The target is a Cupin 2 conserved barrel domain-containing protein from a Gammaproteobacteria bacterium.

Target sequence: MGVTVEKVGFSSREEAILIAKSEGHFNRDGAMKSGDLEDIHWHKTGLHIYVLSGTFETLDVESARTLVAGRGDLIKIPRRTLHAACCPDPSTYLVGFESEDAARNFRPELPEDLYKNA

Starting minibinder sequence: MRVFVLYDGRESEAELVEETEDRVRFRAPANGIEIELSRVIYDILERLVEKTGATSVVFDVRPNGRVRIYLRDADGESDMRVGYRAKVRRLR

The predicted pose of the binder on its target:
């Protein structure tokens, strides 16, 4: 299972917040600048990204596919999934975490650490 | 896969000079630098090249030491970019 993009069709930050809350998620705002490029990384918990503006491209390393999301799209990134995001245009979004604790401990993990315990 | 280094406006093919369980090193003598990757990242790049049909990887070394990685096909087109903080060492 890897990164997915769902065309949900929400039209505002407030609508995205309601969707995240209906799933019991803790939410937080986010943004990326034009041309921002993430290092390949993973997280200990999964996250949902509700794109509010701009374009959000996420490389799913395992499948070697880049998934493109725009306003109204929901990106789901499972835990322990190697990925890297790129924003060709400035983007804003809402992040849904499975709990407030997950949000508090949220950080990029190194690819090397994913394989150390194999 | 073929590995190239783009540094200070110059692109040249790099050569593999060390491969161990933990790391892989490439030397780009025309650029005067050496790049070291963890074995994990090198293996990821090999899989990405295989799955996308790319033929080469370009390490674009930025002035701040950040490396951008492009996968490039036989026509020289690049469809994938990721970031990576590699160890870069000058040879002189």
């Amino acid at each position: 299972m890897g990164v997915t993009v769902e065309k949900v069709g929400f039209s505002s930050r407030e609508e995205a917040i309601l969707i995240a809350k209906s799933e019991g998620h803790f939410n937080r705002d986010g943004a990326m600048k034009s041309g921002d490029l993430e290092d390949i990384h993973w997280h200990k918990t999964g996250l949902h990204i509700y794109v509010l503006s701009g374009t959000f491209e996420t490389l799913d390393v395992e499948s070697a596919r880049t998934l493109v999301a725009g306003r109204g799209d929901l990106i789901k990134i499972p835990r322990r999934t190697l990925h890297a995001a790129c924003c060709p245009d400035p983007s804003t979004y809402l992040v849904g975490f499975e709990s407030e604790d997950a949000a508090r401990n949220f950080r990029p993990e190194l690819p090397e650490d994913l394989y150390k315990n194999a | 896969m073929r590995v190239f280094v783009l540094y200070d406006g110059r692109e040249s093919e790099a050569e593999l000079v060390e491969e161990t369980e933990d790391r892989v090193r490439f030397r780009a003598p025309a650029n005067g630098i050496e790049i070291e990757l963890s074995r994990v990242i090198y293996d990821i790049l090999e899989r990405l090249v295989e799955k996308t049909g790319a033929t080469s990887v370009v390490f674009d070394v930025r002035p701040n030491g950040r490396v951008r990685i492009y996968l490039r096909d036989a026509d020289g087109e690049s469809d994938m970019r990721v970031g990576y903080r590699a160890k870069v060492r000058r040879l002189r």

Every structure described here, and every gain, loss or lack of change in binding, is a computational estimate rather than a measurement.

## Mutant 1: Lys51 to Phe

Lys51, in the binder's first helix, rests against the target's Ala64. With Phe in its place, predicted affinity is lower, and the starting design remains the parent. The ring reaches the target's Ser63 as well as Ala64, so lost contact is not the explanation. This partly polar spot may suit a flexible, charged side chain better.

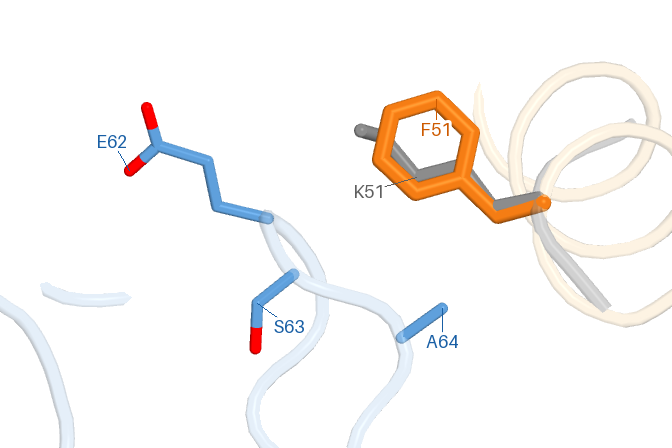
Lys51 to Phe beside target Glu62, Ser63 and Ala64, with the old side chain gray, the new one orange and target residues blue. Only one of the repeated predictions is pictured each time, with dashes for its possible hydrogen bonds; the description keeps to bonds found in a majority of the models.

## Mutant 2: Val40 to Pro

Val40, in the same binder helix, lies against the target's Pro111, Glu112 and Tyr115. Changing it to Pro is predicted to impair binding severely. Of those partners only Tyr115 remains. Proline's ring probably cannot cover the patch as valine does, and it may also strain the helix.

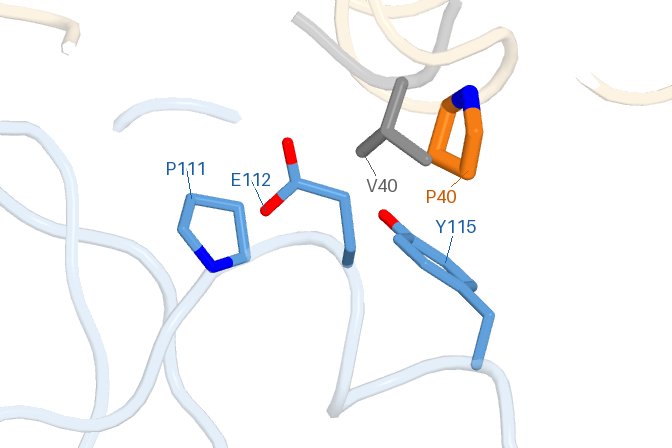
Val40 to Pro, with target Pro111, Glu112 and Tyr115.

## Mutant 3: Ile44 to Val

The binder's helical Ile44 only grazes the target's Ile40, Val61, Leu82 and Pro111. Shortening it to Val is computed to be unfavorable. Valine still brushes the others but no longer reaches Pro111. Light as these contacts are, isoleucine may be filling a hydrophobic space between the proteins.

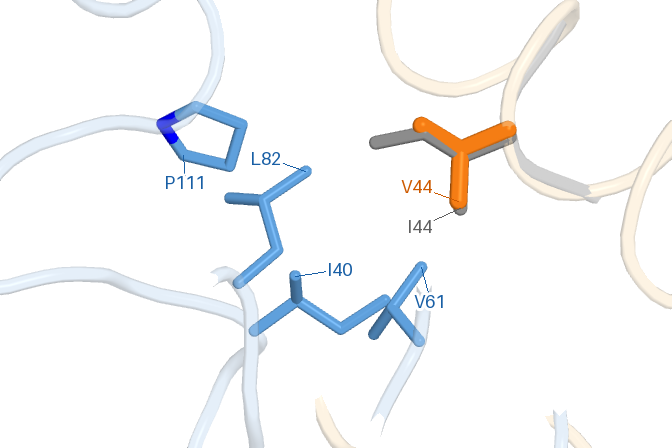
Ile44 to Val among target Ile40, Val61, Leu82 and Pro111.

## Mutant 4: Val40 to Ile

This edit adds a carbon to the binder's Val40, which meets the target's Pro111, Glu112 and Tyr115. It is expected to reduce affinity. Isoleucine keeps the same partners, so the contacts do not explain the loss, though the site may have little spare room.

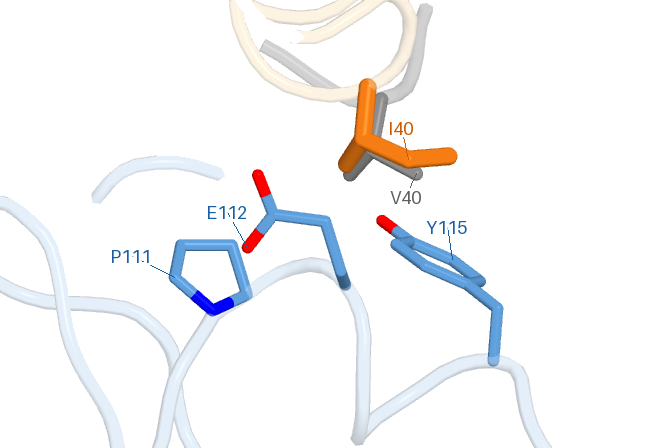
Val40 to Ile, with target Pro111, Glu112 and Tyr115.

## Mutant 5: Arg47 to Lys

Arg47, on the binder's first helix, has only a glancing contact with the target's Glu62. Lys is predicted to be tolerated, with no gain, and the parent is kept. The lysine finds no lasting partner on the target, which suggests that arginine contributes little here.

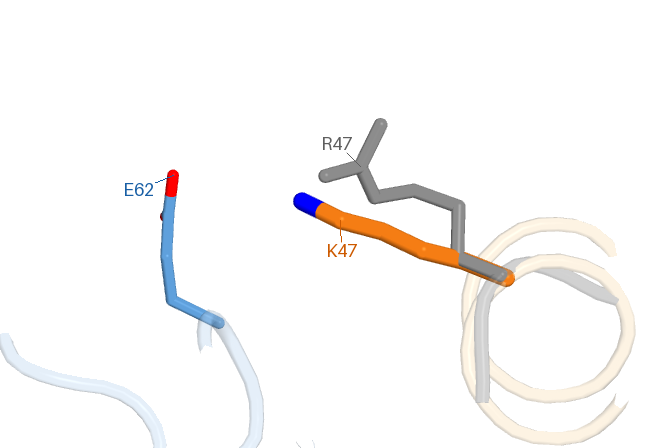
Arg47 to Lys near target Glu62.

## Mutant 6: Ser38 to Asp and Gly83 to Asp

Both edits fall in binder strands. Ser38 sits against the target's Glu112 and hydrogen bonds to it, while Gly83 forms a backbone-to-backbone hydrogen bond with the target's Glu38. Together, the edits are predicted to be damaging.

The binder shifts its pose. Its Asp38 has no stable target contact, its Asp83 lies against the target's Leu37 and Cys86, and its first helix trades several contacts for new ones. Placing carboxylates near acidic target residues plausibly causes repulsion, but neither edit can be blamed individually.

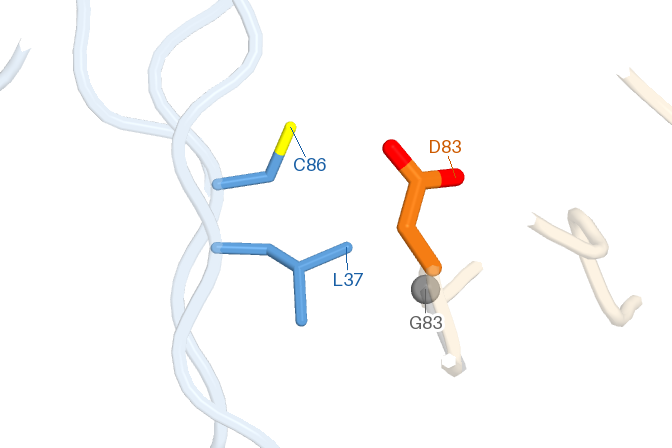
Gly83 to Asp with target Leu37 and Cys86, the old binder overlaid on the new pose.

## Mutant 7: Val40 to Trp

Here Trp replaces the binder's Val40 against the target's Pro111, Glu112 and Tyr115. Predicted affinity is much lower. The indole touches the same residues, but the binder's Ser38 loses its hold on target Glu112, and its Lys51 leaves target Ala64. The bulk probably props the interface apart, in keeping with a site sized for valine.

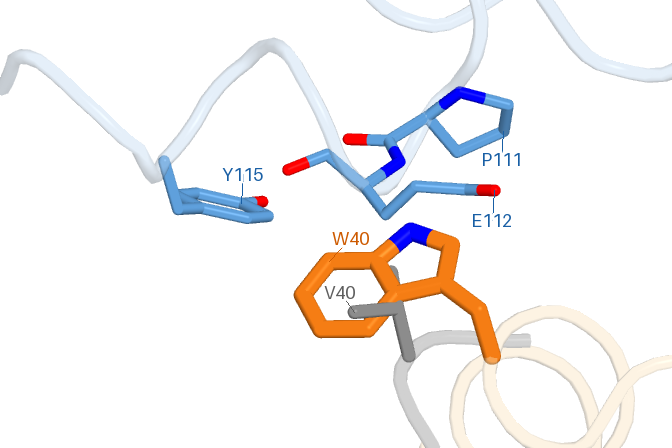
Val40 to Trp, with target Pro111, Glu112 and Tyr115.

## Mutant 8: Ile44 to Ala

The binder's Ile44, in light contact with the target's Ile40, Val61, Leu82 and Pro111, is cut back to Ala. The edit is predicted to impair binding. Alanine skims only Val61. The binder's Ile41 and Val82 gain hydrophobic contacts, but its Ser38 loses the hydrogen bond to target Glu112, its Val40 leaves that residue, and its Leu48 leaves target Val61. The helix seems to need isoleucine's volume to sit well.

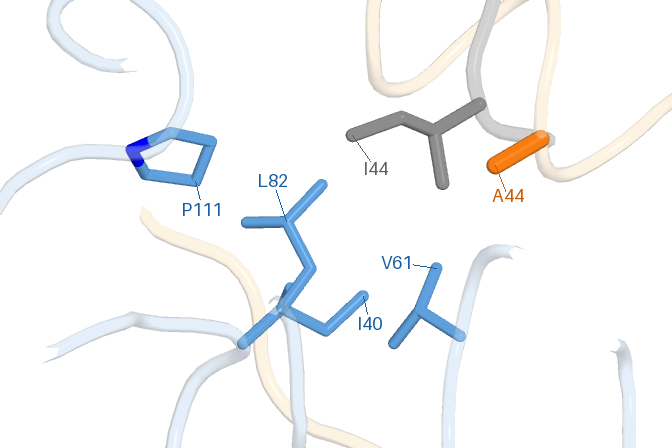
Ile44 to Ala among target Ile40, Val61, Leu82 and Pro111.

## Mutant 9: Arg47 to Met

This edit removes the charge from the binder's Arg47, which just reaches the target's Glu62. Predicted affinity is essentially unchanged, so the edit is not kept. Methionine settles against target Val61 and the binder's Lys51 gains a hydrogen bond to the Glu62 backbone, while the binder's Arg66 loses one to the backbone of target Leu37. These changes may cancel, and a positive charge at position 47 appears dispensable.

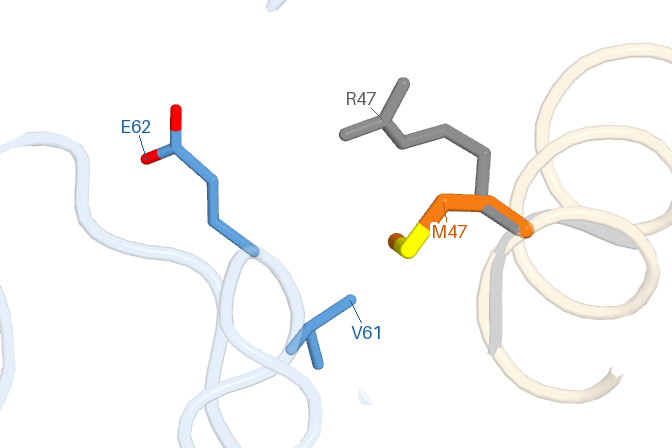
Arg47 to Met beside target Val61 and Glu62.

## Mutant 10: Tyr84 to Phe

Tyr84, in the binder's eighth strand, hydrogen bonds through its backbone to the target's Asp39. The edit to Phe is computed to be neutral and is not carried forward. Phe84 only brushes Asp39, while the binder's Gly83 gains a backbone hydrogen bond with target Ile40. The tyrosine hydroxyl seems to matter little.

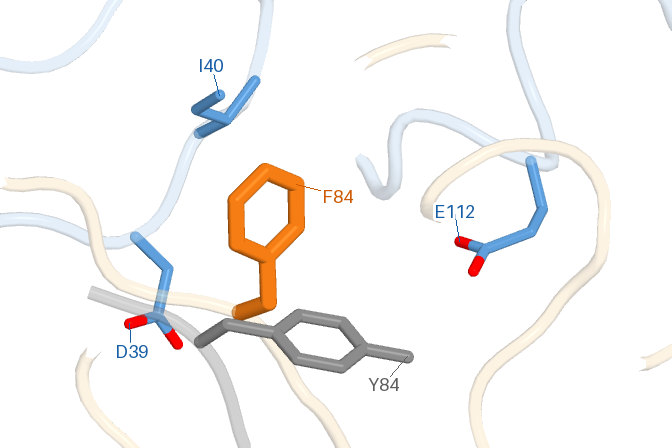
Tyr84 to Phe, with target Asp39, Ile40 and Glu112.

## Mutant 11: Ile44 to Asp

An acidic side chain replaces the binder's Ile44, which lightly touches the target's Ile40, Val61, Leu82 and Pro111. This is predicted to be highly damaging. The mutant cannot be placed reliably on the target, so its contacts are unknown. Burying a charge among nonpolar residues is the likely cost, consistent with the milder predicted losses for Val and Ala.

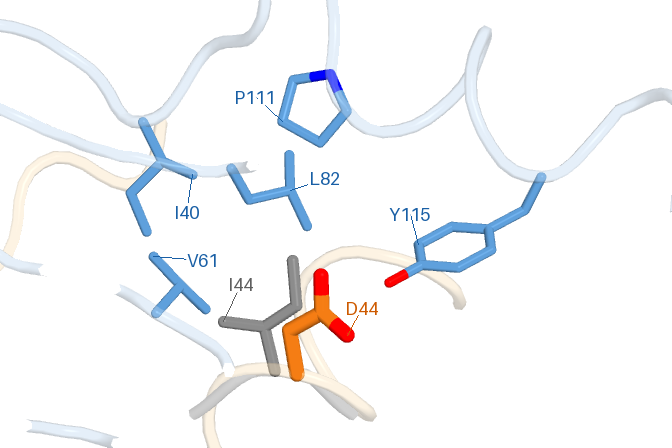
Ile44 to Asp, overlaid on the parent's pose, with target Ile40, Val61, Leu82, Pro111 and Tyr115.

## Mutant 12: Arg85 to Lys

Arg85, in a binder loop, makes marginal contact with the target's Asp39. Substituting Lys leaves predicted affinity about the same, and the starting design is still the parent. Lysine keeps both the charge and the faint contact, so either basic residue seems adequate.

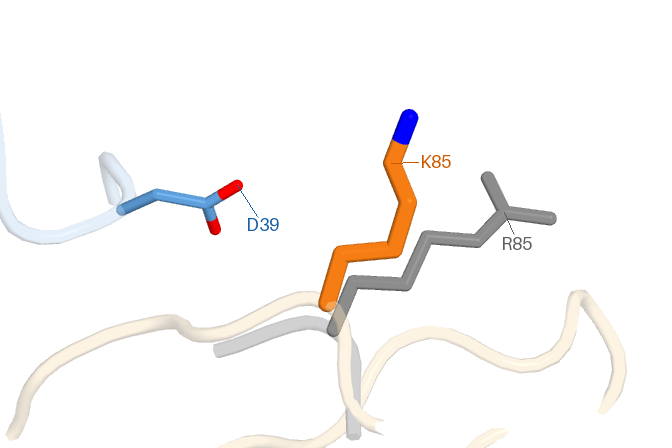
Arg85 to Lys near target Asp39.

## Mutant 13: Leu48 to Met and Met80 to Ile

The binder's helical Leu48 lies against the target's Val61 and Ala64, and its loop residue Met80 against the target's Leu59. The pair of edits is expected to enhance affinity, and this mutant becomes the parent.

Met48 keeps leucine's partners, while Ile80 touches Ala64 as well as Leu59. The binder's Lys51 also reaches target Ser63, and its Gly83 adds a backbone hydrogen bond with target Ile40. A closer fit around this hydrophobic patch is a plausible cause, though the credit cannot be divided between the edits. The Gly83 bond is a weak explanation, since it also appears in mutants with lower predicted affinity.

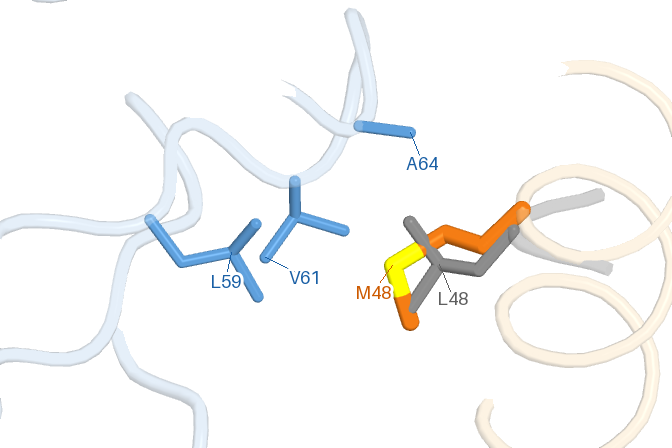
Leu48 to Met, with target Leu59, Val61 and Ala64.

## Mutant 14: Tyr84 to Arg

In the new parent, the binder's Tyr84 hydrogen bonds to the target's Glu112 and, through its backbone, to Asp39. Arg at this position is computed to be unfavorable.

Arg84 keeps the backbone bond, forms a salt bridge with Asp39 and touches target Leu37, while the binder's Arg85 pairs with Glu112. However, the binder's Arg66 loses its own salt bridge to Asp39, its Arg68 leaves Leu37, and its Ile80 leaves target Ala64. The new arginine seems to compete for partners that are already engaged. Since Phe was neutral earlier, an uncharged ring may fit better here.

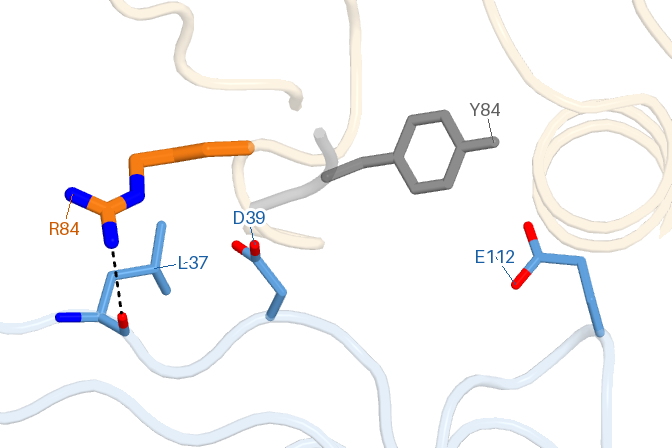
Tyr84 to Arg, with target Leu37, Asp39 and Glu112.

## Mutant 15: Ser38 to Pro

The binder's strand residue Ser38 touches the target's Glu112 and hydrogen bonds to it. Pro is expected to reduce affinity sharply. It stays against Glu112, but the hydrogen bond is gone. Proline has neither a hydroxyl nor a backbone NH to donate, and it may distort the strand just before the binder's helix.

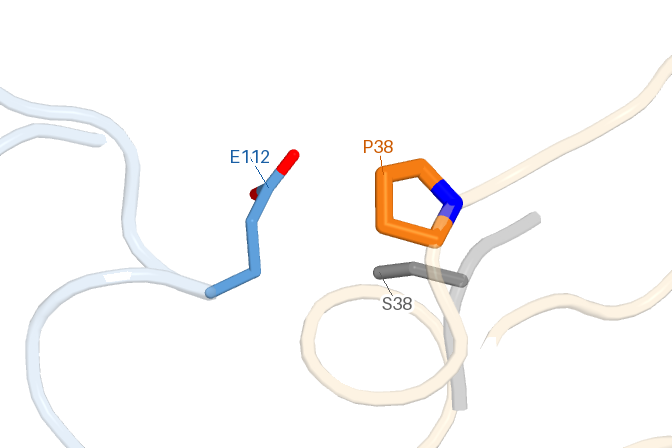
Ser38 to Pro beside target Glu112.

## Mutant 16: Arg81 to Met

Arg81, in the binder's eighth strand, leans on the target's Leu37. Met is predicted to be tolerated without benefit, so the parent stands. Methionine preserves the Leu37 contact, suggesting that it depends on the nonpolar length of the side chain. The binder's Gly83 loses its backbone bond to target Ile40 at no evident cost.

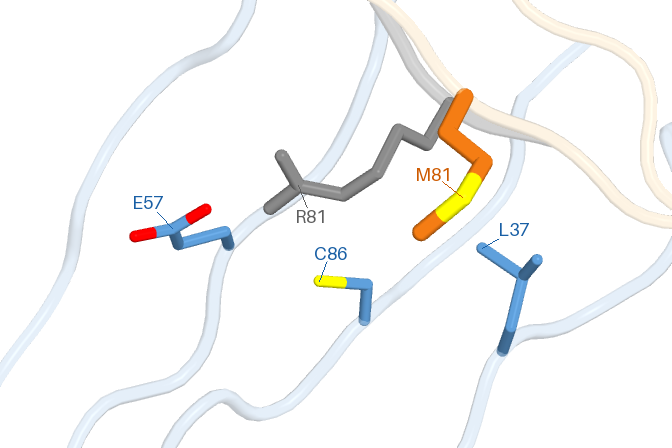
Arg81 to Met, with target Leu37, Glu57 and Cys86.

## Mutant 17: Arg66 to Lys

From the binder's seventh strand, Arg66 forms a salt bridge with the target's Asp39 and a hydrogen bond to the backbone of Leu37. With Lys, predicted affinity hardly moves, and the edit is not adopted. Lysine makes no persistent target contact, so arginine's bonds may be worth less than they appear, perhaps because water competes for them.

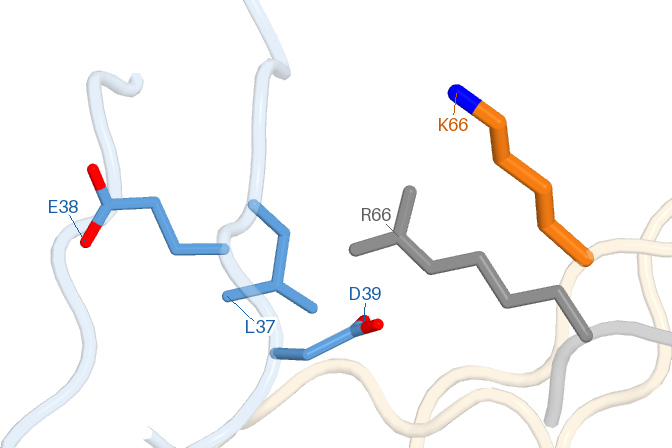
Arg66 to Lys near target Leu37, Glu38 and Asp39.

## Mutant 18: Arg47 to Tyr

In the current parent, the binder's Arg47 only skims the target's Tyr115. The edit to Tyr is predicted to be advantageous and is carried forward.

Tyr47 lies against the target's Glu62 and hydrogen bonds to its backbone. The binder's Met48 now also reaches target Leu59, and its Asp79 forms a backbone hydrogen bond to target Thr66, although its Gly83 loses the bond to target Ile40. A rigid ring with a hydroxyl may anchor this part of the helix in a way that flexible Arg, Lys and Met do not.

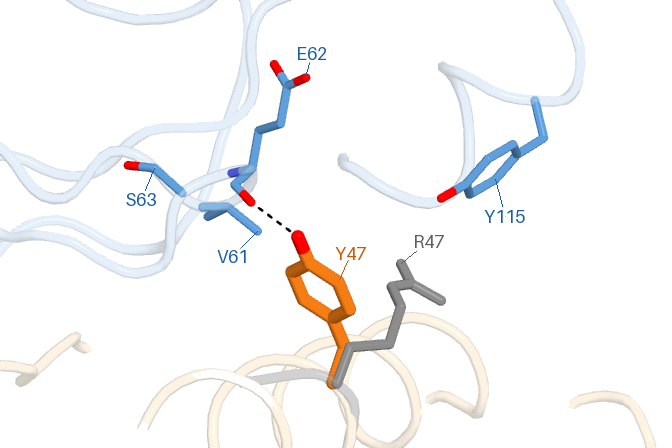
Arg47 to Tyr, with target Val61, Glu62, Ser63 and Tyr115.

## Mutant 19: Val82 to Phe

Val82, in the binder's eighth strand, contacts the target's Ile40 and Ala84. Enlarging it to Phe is predicted to improve binding, and the edit is kept. The ring retains Ile40 and meets Leu59 in place of Ala84. It probably fills the space between those two larger hydrophobic side chains more completely than valine does.

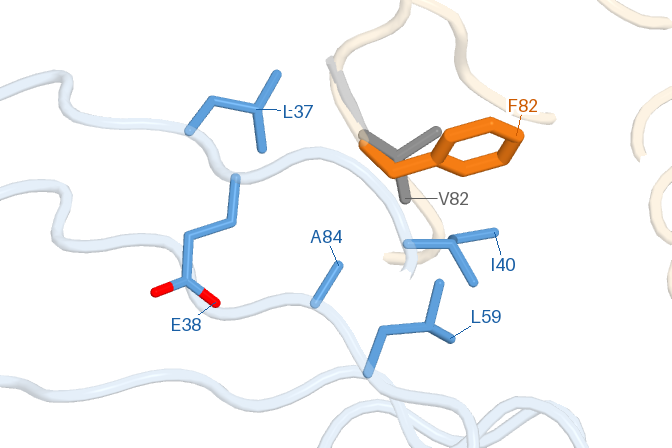
Val82 to Phe, with target Leu37, Glu38, Ile40, Leu59 and Ala84.

## The resulting design

The best design overall is mutant 19, which carries Arg47 to Tyr, Leu48 to Met, Met80 to Ile and Val82 to Phe. Its predicted affinity is much higher than the starting design's, and its interface is modelled with confidence.

Final sequence: MRVFVLYDGRESEAELVEETEDRVRFRAPANGIEIELSRVIYDILEYMVEKTGATSVVFDVRPNGRVRIYLRDADGESDIRFGYRAKVRRLR

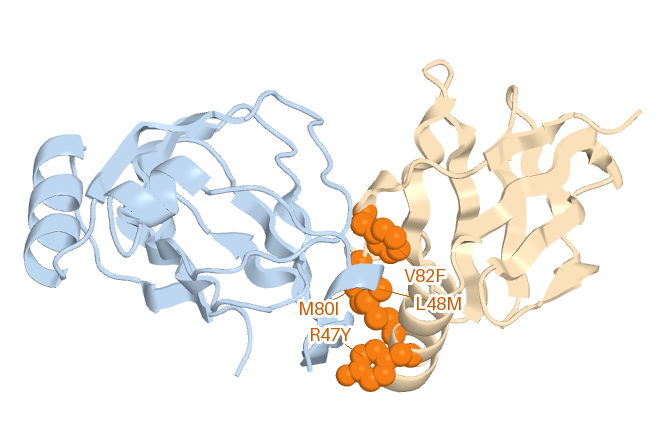
The final complex, with the target pale blue, the binder pale orange and side chains that differ from the start as orange spheres.

## What this target wants from a binder

The predictions favor close hydrophobic coverage of the target's Ile40, Leu59, Val61 and Ala64. The binder supplies it with Phe82 and with Met48 and Ile80, which were tested only as a pair. Binder position 44 favors Ile over smaller or charged residues, despite its light contacts. Along the same helix, Tyr47 suits the target's Glu62, and Lys51 is preferred to Phe beside the target's Ser63 and Ala64.

Near the target's Pro111 and Glu112, the predictions favor small binder side chains: Val at position 40 and a hydrogen-bonding Ser at 38. The binder's Gly83 pairs with the backbone of target Glu38, and an aromatic residue suits binder position 84. Binder positions 66, 81 and 85 look more forgiving, each accepting the replacement tried.

The changes to avoid in the binder, according to these predictions, are Pro at 38 or 40, extra bulk at 40, Asp at 44, Arg at 84, and Asp at 38 and 83 together.